The binder covers a face of the DUF6894 domain-containing protein from Rhizobium rosettiformans where a helix meets neighbouring strands and loops. Hydrophobic side chains lie in the middle of this surface, with mostly acidic ones around them. The binder is a helical minibinder of 76 residues.

Target sequence: MFYFDIRTEVCTIPDVEGIFMPTADHAIREAQLAARDMVIEAIMRETAIDGTTIEVRDEAGNIVEAVPLTSVIKFGHPHSASGT

Starting binder: SVKEYIKEFFERPEEIKRFLYEEYGVDIDELLKLSDKELIEELRKTFEKVRGDEKLPMRGKRLFKFAILKAQLIMQ

In silico complex, binder last:
């Protein structure tokens, strides 16, 4: 059983119910997919992607992985990052 | 708002809304008449019934779980 808490800059919303997944790797992949869904929603709604993070927690209460929403975004090479 | 978010969520992936009505007798349109707190509580109770049901794929369970969590964020 794994839990997917949502942490923001101002609060944390606990996942009380959880979802059964056979491995921590499976739960981490699902958290990454959920982060992608939330990023897509924010783009469609023209809202900011804050410092929101999905925290994957096991039954013992250990944080198995933290998935920031920005971690699922791939940016191209910044054109002016080192320009002279 | 919470109610606008939940209404829109269930309209875009209408398969989940239909699944809940047909398999569990849960009518989202009736739940939307409740207060925001009661709506979220009823959705959480419904999720607990559904999370072990093989007829709803993991993607559907994930989408439903995160819709409830996002609604709680909006209520804050």
């Amino acid at each position: 059983m794994f839990y997917f808490d949502i942490r923001t800059e101002v609060c944390t919303i606990p996942d009380v119910e959880g979802i059964f997944m056979p491995t921590a790797d499976h739960a981490i992949r699902e958290a990454q997919l959920a982060a992608r869904d939330m990023v897509i929603e924010a783009i469609m709604r023209e809202t900011a992607i804050d410092g929101t993070t999905i925290e994957v927690r096991d039954e013992a209460g250990n944080i198995v992985e933290a998935v920031p929403l920005t971690s699922v975004i791939k940016f191209g090479h910044p054109h002016s990052a080192s320009g002279t | 708002s919470v109610k606008e978010y939940i209404k829109e969520f269930f309209e875009r992936p209408e398969e989940i809304k239909r699944f809940l009505y047909e398999e569990y007798g849960v009518d989202i349109d009736e739940l939307l008449k409740l207060s925001d707190k009661e709506l979220i509580e009823e959705l959480r109770k419904t999720f607990e019934k559904v999370r072990g049901d093989e007829k709803l794929p993991m993607r559907g369970k994930r989408l439903f779980k995160f819709a409830i969590l996002k609604a709680q964020l909006i209520m804050q």

In the starting design, binder helix 5 lies across target Phe4, Ile6, Ile13 and Ala34. Helix 4 meets the target loop around Glu17, and helix 1 reaches target Glu41 and Arg45. All structures and outcomes here are computational predictions, judged at the interface rather than measured. Each trial mutates the baseline, the best binder so far.

## Trial 1: R51K

Taken alone, R51K is predicted to leave the binder holding the target about as tightly as the baseline. In helix 4, lysine keeps arginine's hydrogen bond to the backbone of target Glu17, so either donor seems adequate. Binder Glu48 loses its contact with Glu17. The baseline stands.

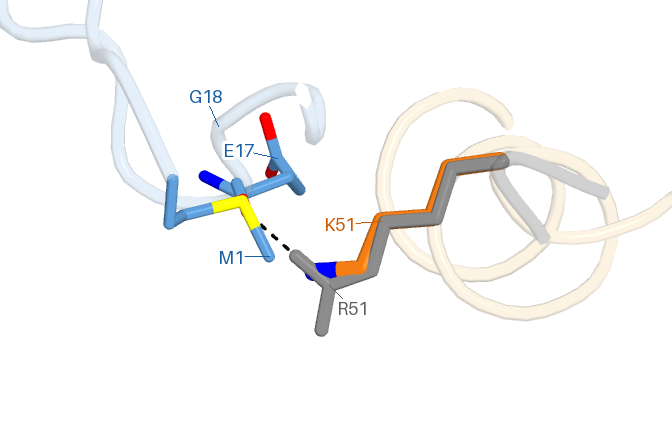
R51K near target Glu17 and Gly18, with the old side chain gray, the new one orange and target residues blue. In every panel, a dashed line is a polar contact in that particular model; the description keeps to bonds found in a majority of the models.

## Trial 2: L63V/F66K/L69F

Here the binder carries L63V/F66K/L69F and is predicted to underperform the baseline by far. No reliable bound arrangement emerges, so the new contacts are unknown. In the baseline, binder Phe66 sits among target Phe4, Ile6, Ala34 and Ile54. Putting a charge in that hydrophobic pocket is a plausible cause, though the other helix 5 mutations may contribute.

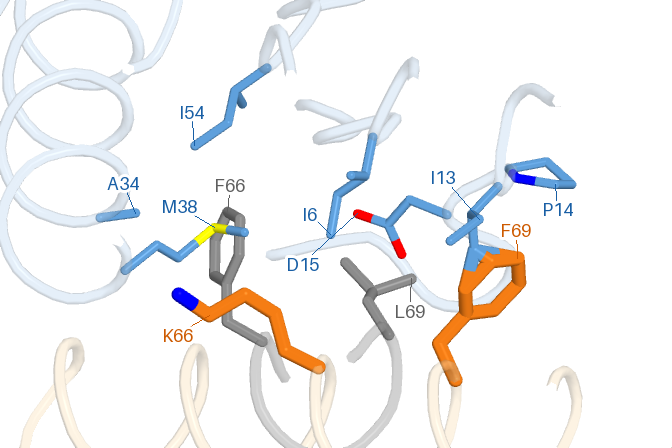
F66K and L69F with target Ile6, Asp15, Ala34 and Ile54.

## Trial 3: R51K/L73W/Q76A

If R51K/L73W/Q76A were made, predicted binding would be severely compromised. Tryptophan at binder position 73 trades target Thr8 for Ile6 and Met38, while the terminal alanine gives up target Ile13. Helix 1 also loses its polar links to target Glu41 and Arg45. Since R51K alone is neutral, suspicion falls on the bulky ring, the shortened terminal side chain, or both.

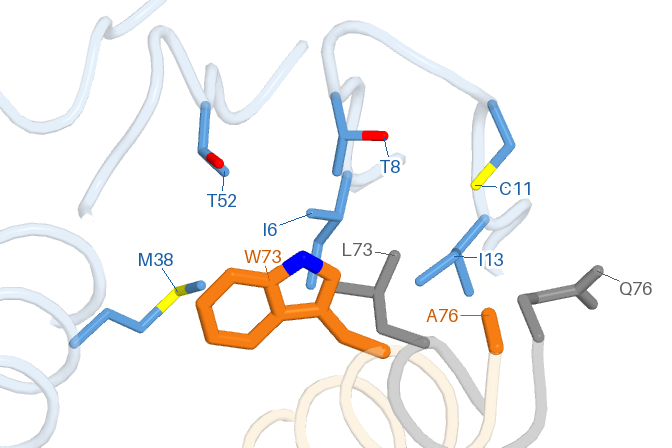
L73W and Q76A with target Ile6, Thr8, Ile13 and Met38.

## Trial 4: F47M/F66W/Q76V

The F47M/F66W/Q76V variant is expected to bind much less tightly than the baseline. Binder Trp66 reaches the same pocket residues as phenylalanine, but Met47 only grazes target Ile19 and leaves Glu17, and Val76 loses target Ile13. The cost could come from thinner packing at the edges, a crowded pocket, or both.

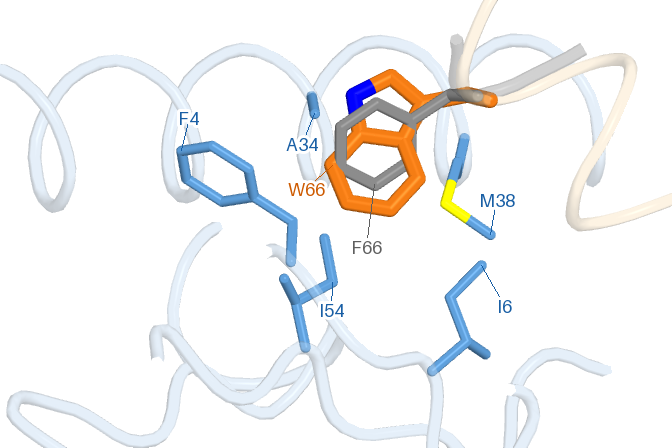
F66W among target Phe4, Ile6, Ala34 and Ile54.

## Trial 5: Y5N/E8L/R44Y

With Y5N/E8L/R44Y, the binder is expected to fall far short of the baseline. Binder Asn5 keeps the hydrogen bond to target Glu41 but not tyrosine's packing. Leu8 and Tyr44, being uncharged, forfeit the salt bridges to target Arg45 and Glu17, respectively. Losing charge pairs on opposite sides of the interface probably matters.

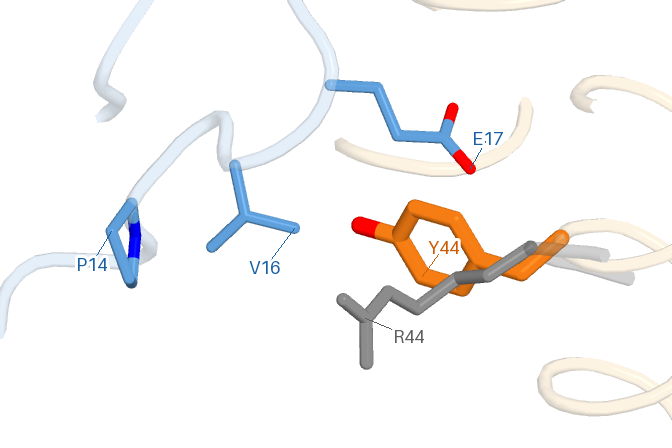
R44Y beside target Val16 and Glu17.

## Trial 6: Q72M

Making Q72M would probably leave predicted binding about unchanged. Late in helix 5, methionine rests against target Ile13 just as glutamine does, suggesting that this contact needs no polar tip. The baseline is still the starting design.

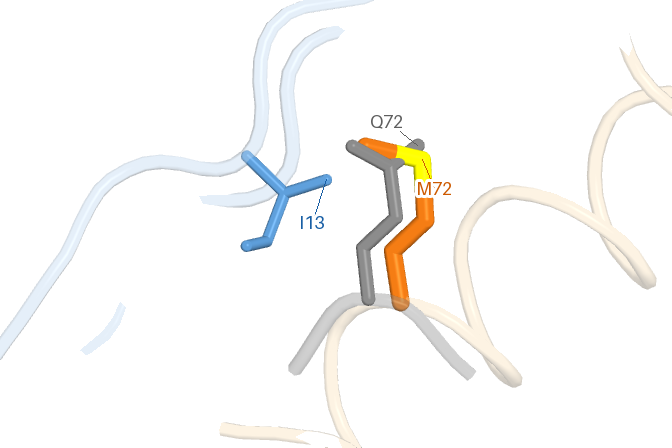
Q72M next to target Ile13.

## Trial 7: E8M/L63A/L69F

The E8M/L63A/L69F variant is predicted to bind far more weakly than the baseline. Binder Met8 touches target Arg45 but cannot pair with its charge, and Ala63 loses a marginal contact with target Asp37. Phe69 adds target Ile13 to leucine's partners, Ile6 and Asp15, while binder Gln76 loses Ile13. The larger ring may be displacing a neighbour, though its effect is not isolated.

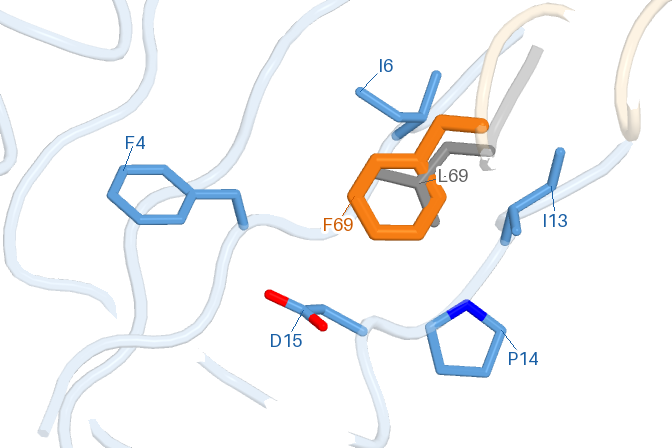
L69F with target Ile6, Ile13 and Asp15.

## Trial 8: E8N/R62K/L73V

Carrying E8N/R62K/L73V, the binder is predicted to do far worse than the baseline. Binder Asn8 loses the salt bridge to target Arg45. In helix 5, Lys62 still pairs with target Glu30 and gains Met21, but gives up Leu33, Ala34 and Asp37. Binder Val73 shifts from target Thr8 to Ile6. These shorter side chains seem to lose more than they recover.

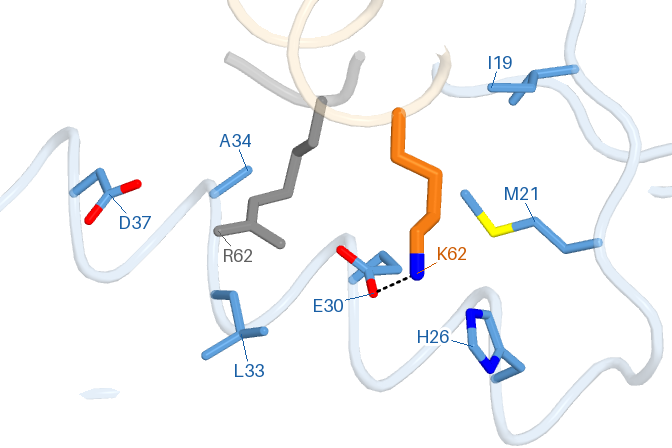
R62K with target Met21, Glu30, Leu33 and Asp37.

## Trial 9: E8D/P57S/K70M

If E8D/P57S/K70M were made, modelled binding would be weakened. Binder Asp8 keeps its charge but appears too short to reach target Arg45. Met70 exchanges lysine's salt bridge to target Glu41 for packing against Met38, while binder loop position 57 stays off the interface. The lost charge pairs are a likely explanation.

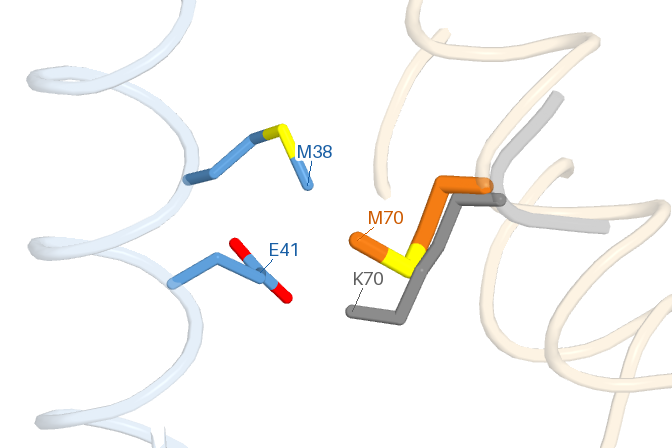
K70M near target Met38 and Glu41.

## Trial 10: Y5N/R62M/Q72M

The Y5N/R62M/Q72M variant is predicted to bind more tightly than the baseline, and it takes over that role. Binder Met62 gives up arginine's salt bridges to target Glu30 and Asp37 and settles against Phe4, Ile19, Met21 and Glu30. Binder Arg59 now covers target Leu33, while Asn5 only brushes target Glu41 and Met72 stays on target Ile13. A flexible, nonpolar chain filling a largely hydrophobic patch is an attractive explanation, but no trial isolates R62M.

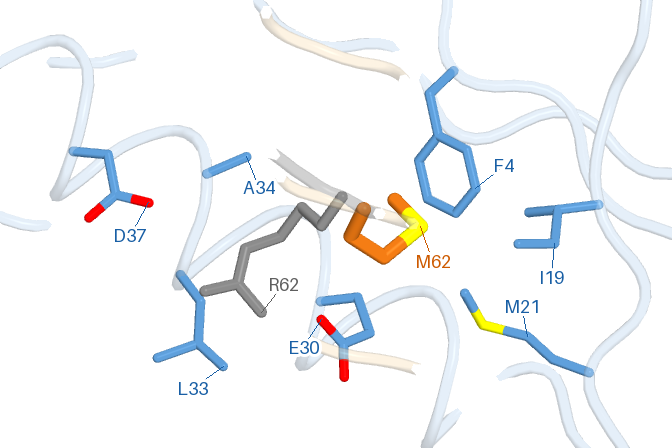
R62M with target Phe4, Ile19, Met21, Glu30 and Asp37.

## Trial 11: R59K/G60E/M62R

With R59K/G60E/M62R, the binder is expected to underperform the new baseline. Binder Arg62 regains its salt bridges but leaves target Phe4, Ile19 and Met21. Lys59 loses arginine's hold on target Glu30, Leu33 and Asp37, and Glu60 makes no lasting contact. The baseline may benefit from dividing the work, with Arg59 pairing with the acids and Met62 covering the hydrophobic patch.

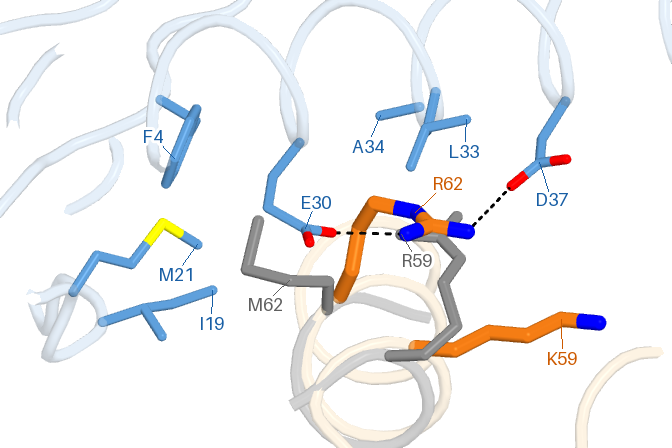
M62R and R59K with target Phe4, Met21, Glu30 and Asp37.

## Trial 12: R51K

Making R51K on this baseline would probably leave computed binding much the same. Binder Arg51 now also touches target Ile19 and hydrogen-bonds to the Gly18 backbone. Lysine keeps only the bond to target Glu17, so those extras seem dispensable. The baseline is retained.

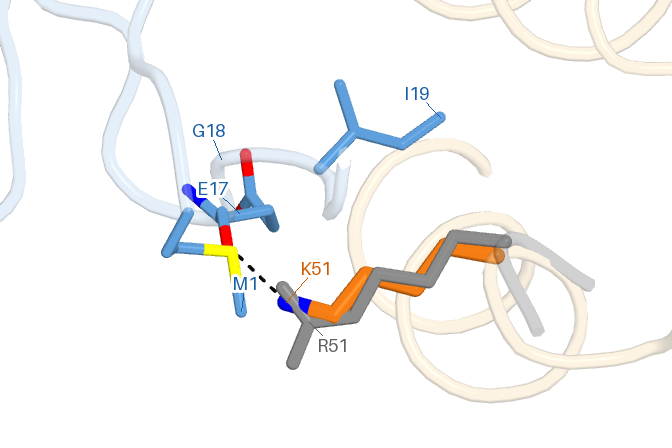
R51K beside target Glu17, Gly18 and Ile19.

## Trial 13: R59N/K70W/Q76M

The R59N/K70W/Q76M variant is computed to bind far less tightly than the baseline. Binder Trp70 lies against target Met38, Ala42 and Leu69, and Met76 adds target Cys11. However, the salt bridges from binder position 59 to target Glu30 and Asp37, and from position 70 to Glu41, disappear. Neither the extra packing nor a new bridge from binder Arg12 to Glu41 appears to compensate.

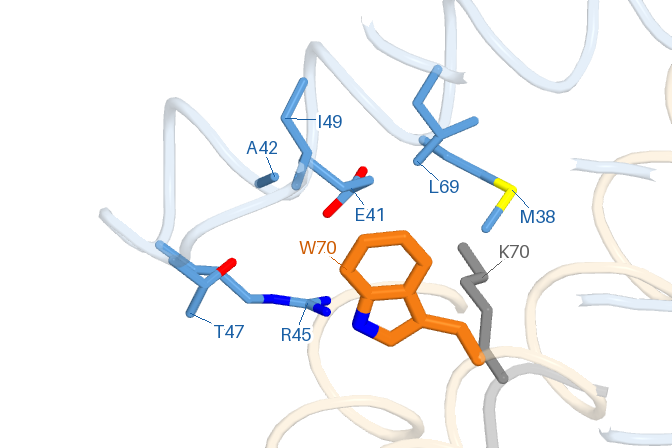
K70W with target Met38, Glu41, Ala42 and Leu69.

## Trial 14: R51K/G60D/L63K

Here the binder carries R51K/G60D/L63K, is predicted to outperform the baseline, and replaces it. Binder Lys51 keeps the bond to target Glu17, Asp60 has no steady partner, and Lys63, like leucine, only grazes target Asp37. R51K alone is neutral, which points toward the helix 5 mutations, but the contacts do not explain the gain.

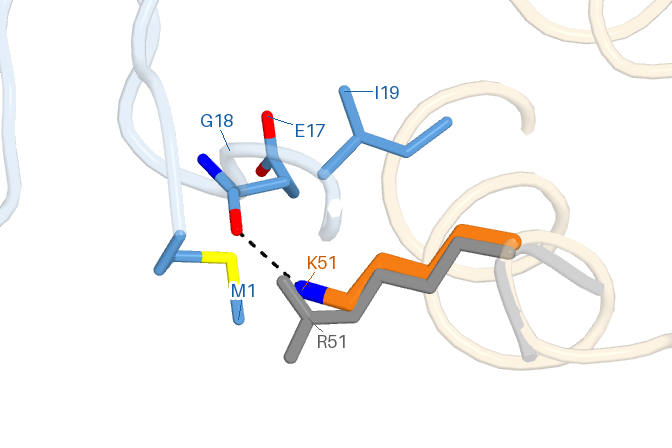
R51K near target Glu17, Gly18 and Ile19.

## Trial 15: R44K/E48S/M62R

If R44K/E48S/M62R were made, predicted binding would suffer greatly. Binder Lys44 touches target Glu17 without arginine's salt bridge, while position 48 remains marginal. Arg62 again leaves the hydrophobic patch, and binder Arg59 loses target Glu30 and Leu33. The two arginines may compete for the same stretch of target helix.

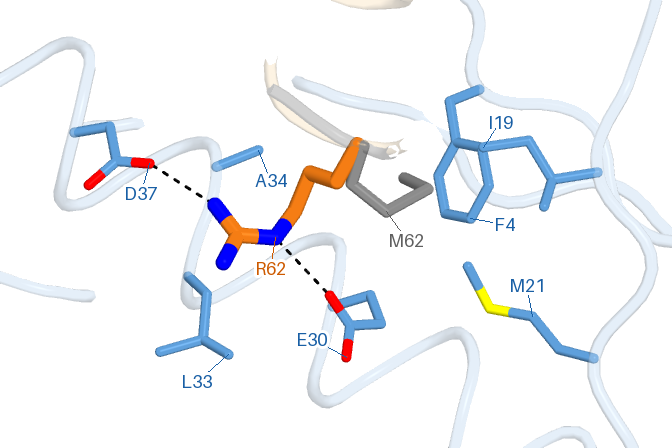
M62R with target Phe4, Met21, Glu30 and Leu33.

## Trial 16: P13N

Taken alone, P13N is expected to make the binder hold more tightly than the baseline, and it is kept. Neither residue at this binder loop position steadily touches the target. Neighbouring binder Arg12 moves close to the like-charged target Arg45, so the contacts offer no explanation.

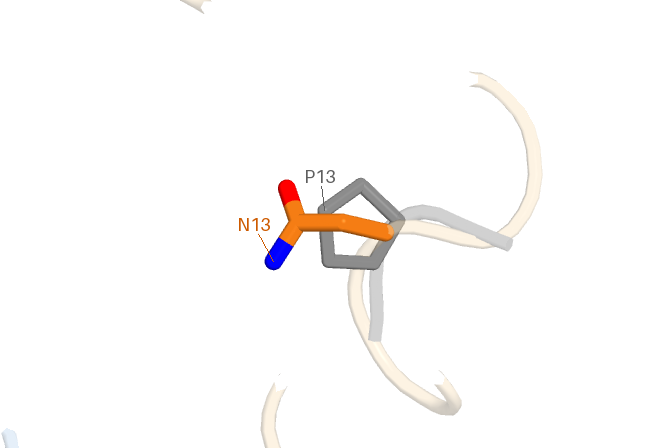
P13N, with no target residue near enough to be drawn.

## What the predictions favor

The best design carries Y5N/P13N/R51K/G60D/R62M/L63K/Q72M. It is predicted to bind far better than the start, with a confidently modelled interface.

Final binder: SVKENIKEFFERNEEIKRFLYEEYGVDIDELLKLSDKELIEELRKTFEKVKGDEKLPMRDKMKFKFAILKAMLIMQ

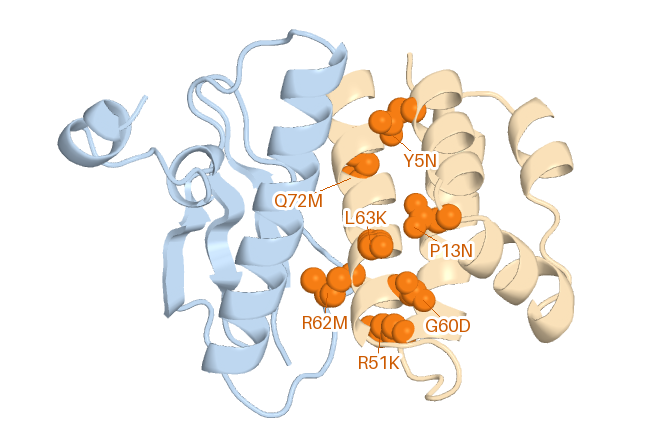
The final complex, with the target pale blue, the binder pale orange and side chains changed from the start as orange spheres.

The predictions favor a hydrophobic core on binder helix 5. Phe66 fills the pocket of target Phe4, Ile6, Ala34 and Ile54, and Met62 covers target Phe4, Ile19 and Met21. Binder Leu69 and Leu73 extend the packing toward target Ile6 and Ile13.

Around the core, they favor long, complementary charges: binder Arg44 with target Glu17, Arg59 with Glu30, Lys65 with Asp15, Lys70 with Glu41, and Glu8 with Arg45. Binder position 51 accepts arginine or lysine, and position 72 glutamine or methionine.

Most mutations were tested in groups, so the warnings are tentative. The predictions argue against a charge at binder position 66, larger aromatics at 66, 69, 70 or 73, a return to arginine at 62, and shortening or neutralizing the salt-bridging side chains at 8, 44, 59 and 70.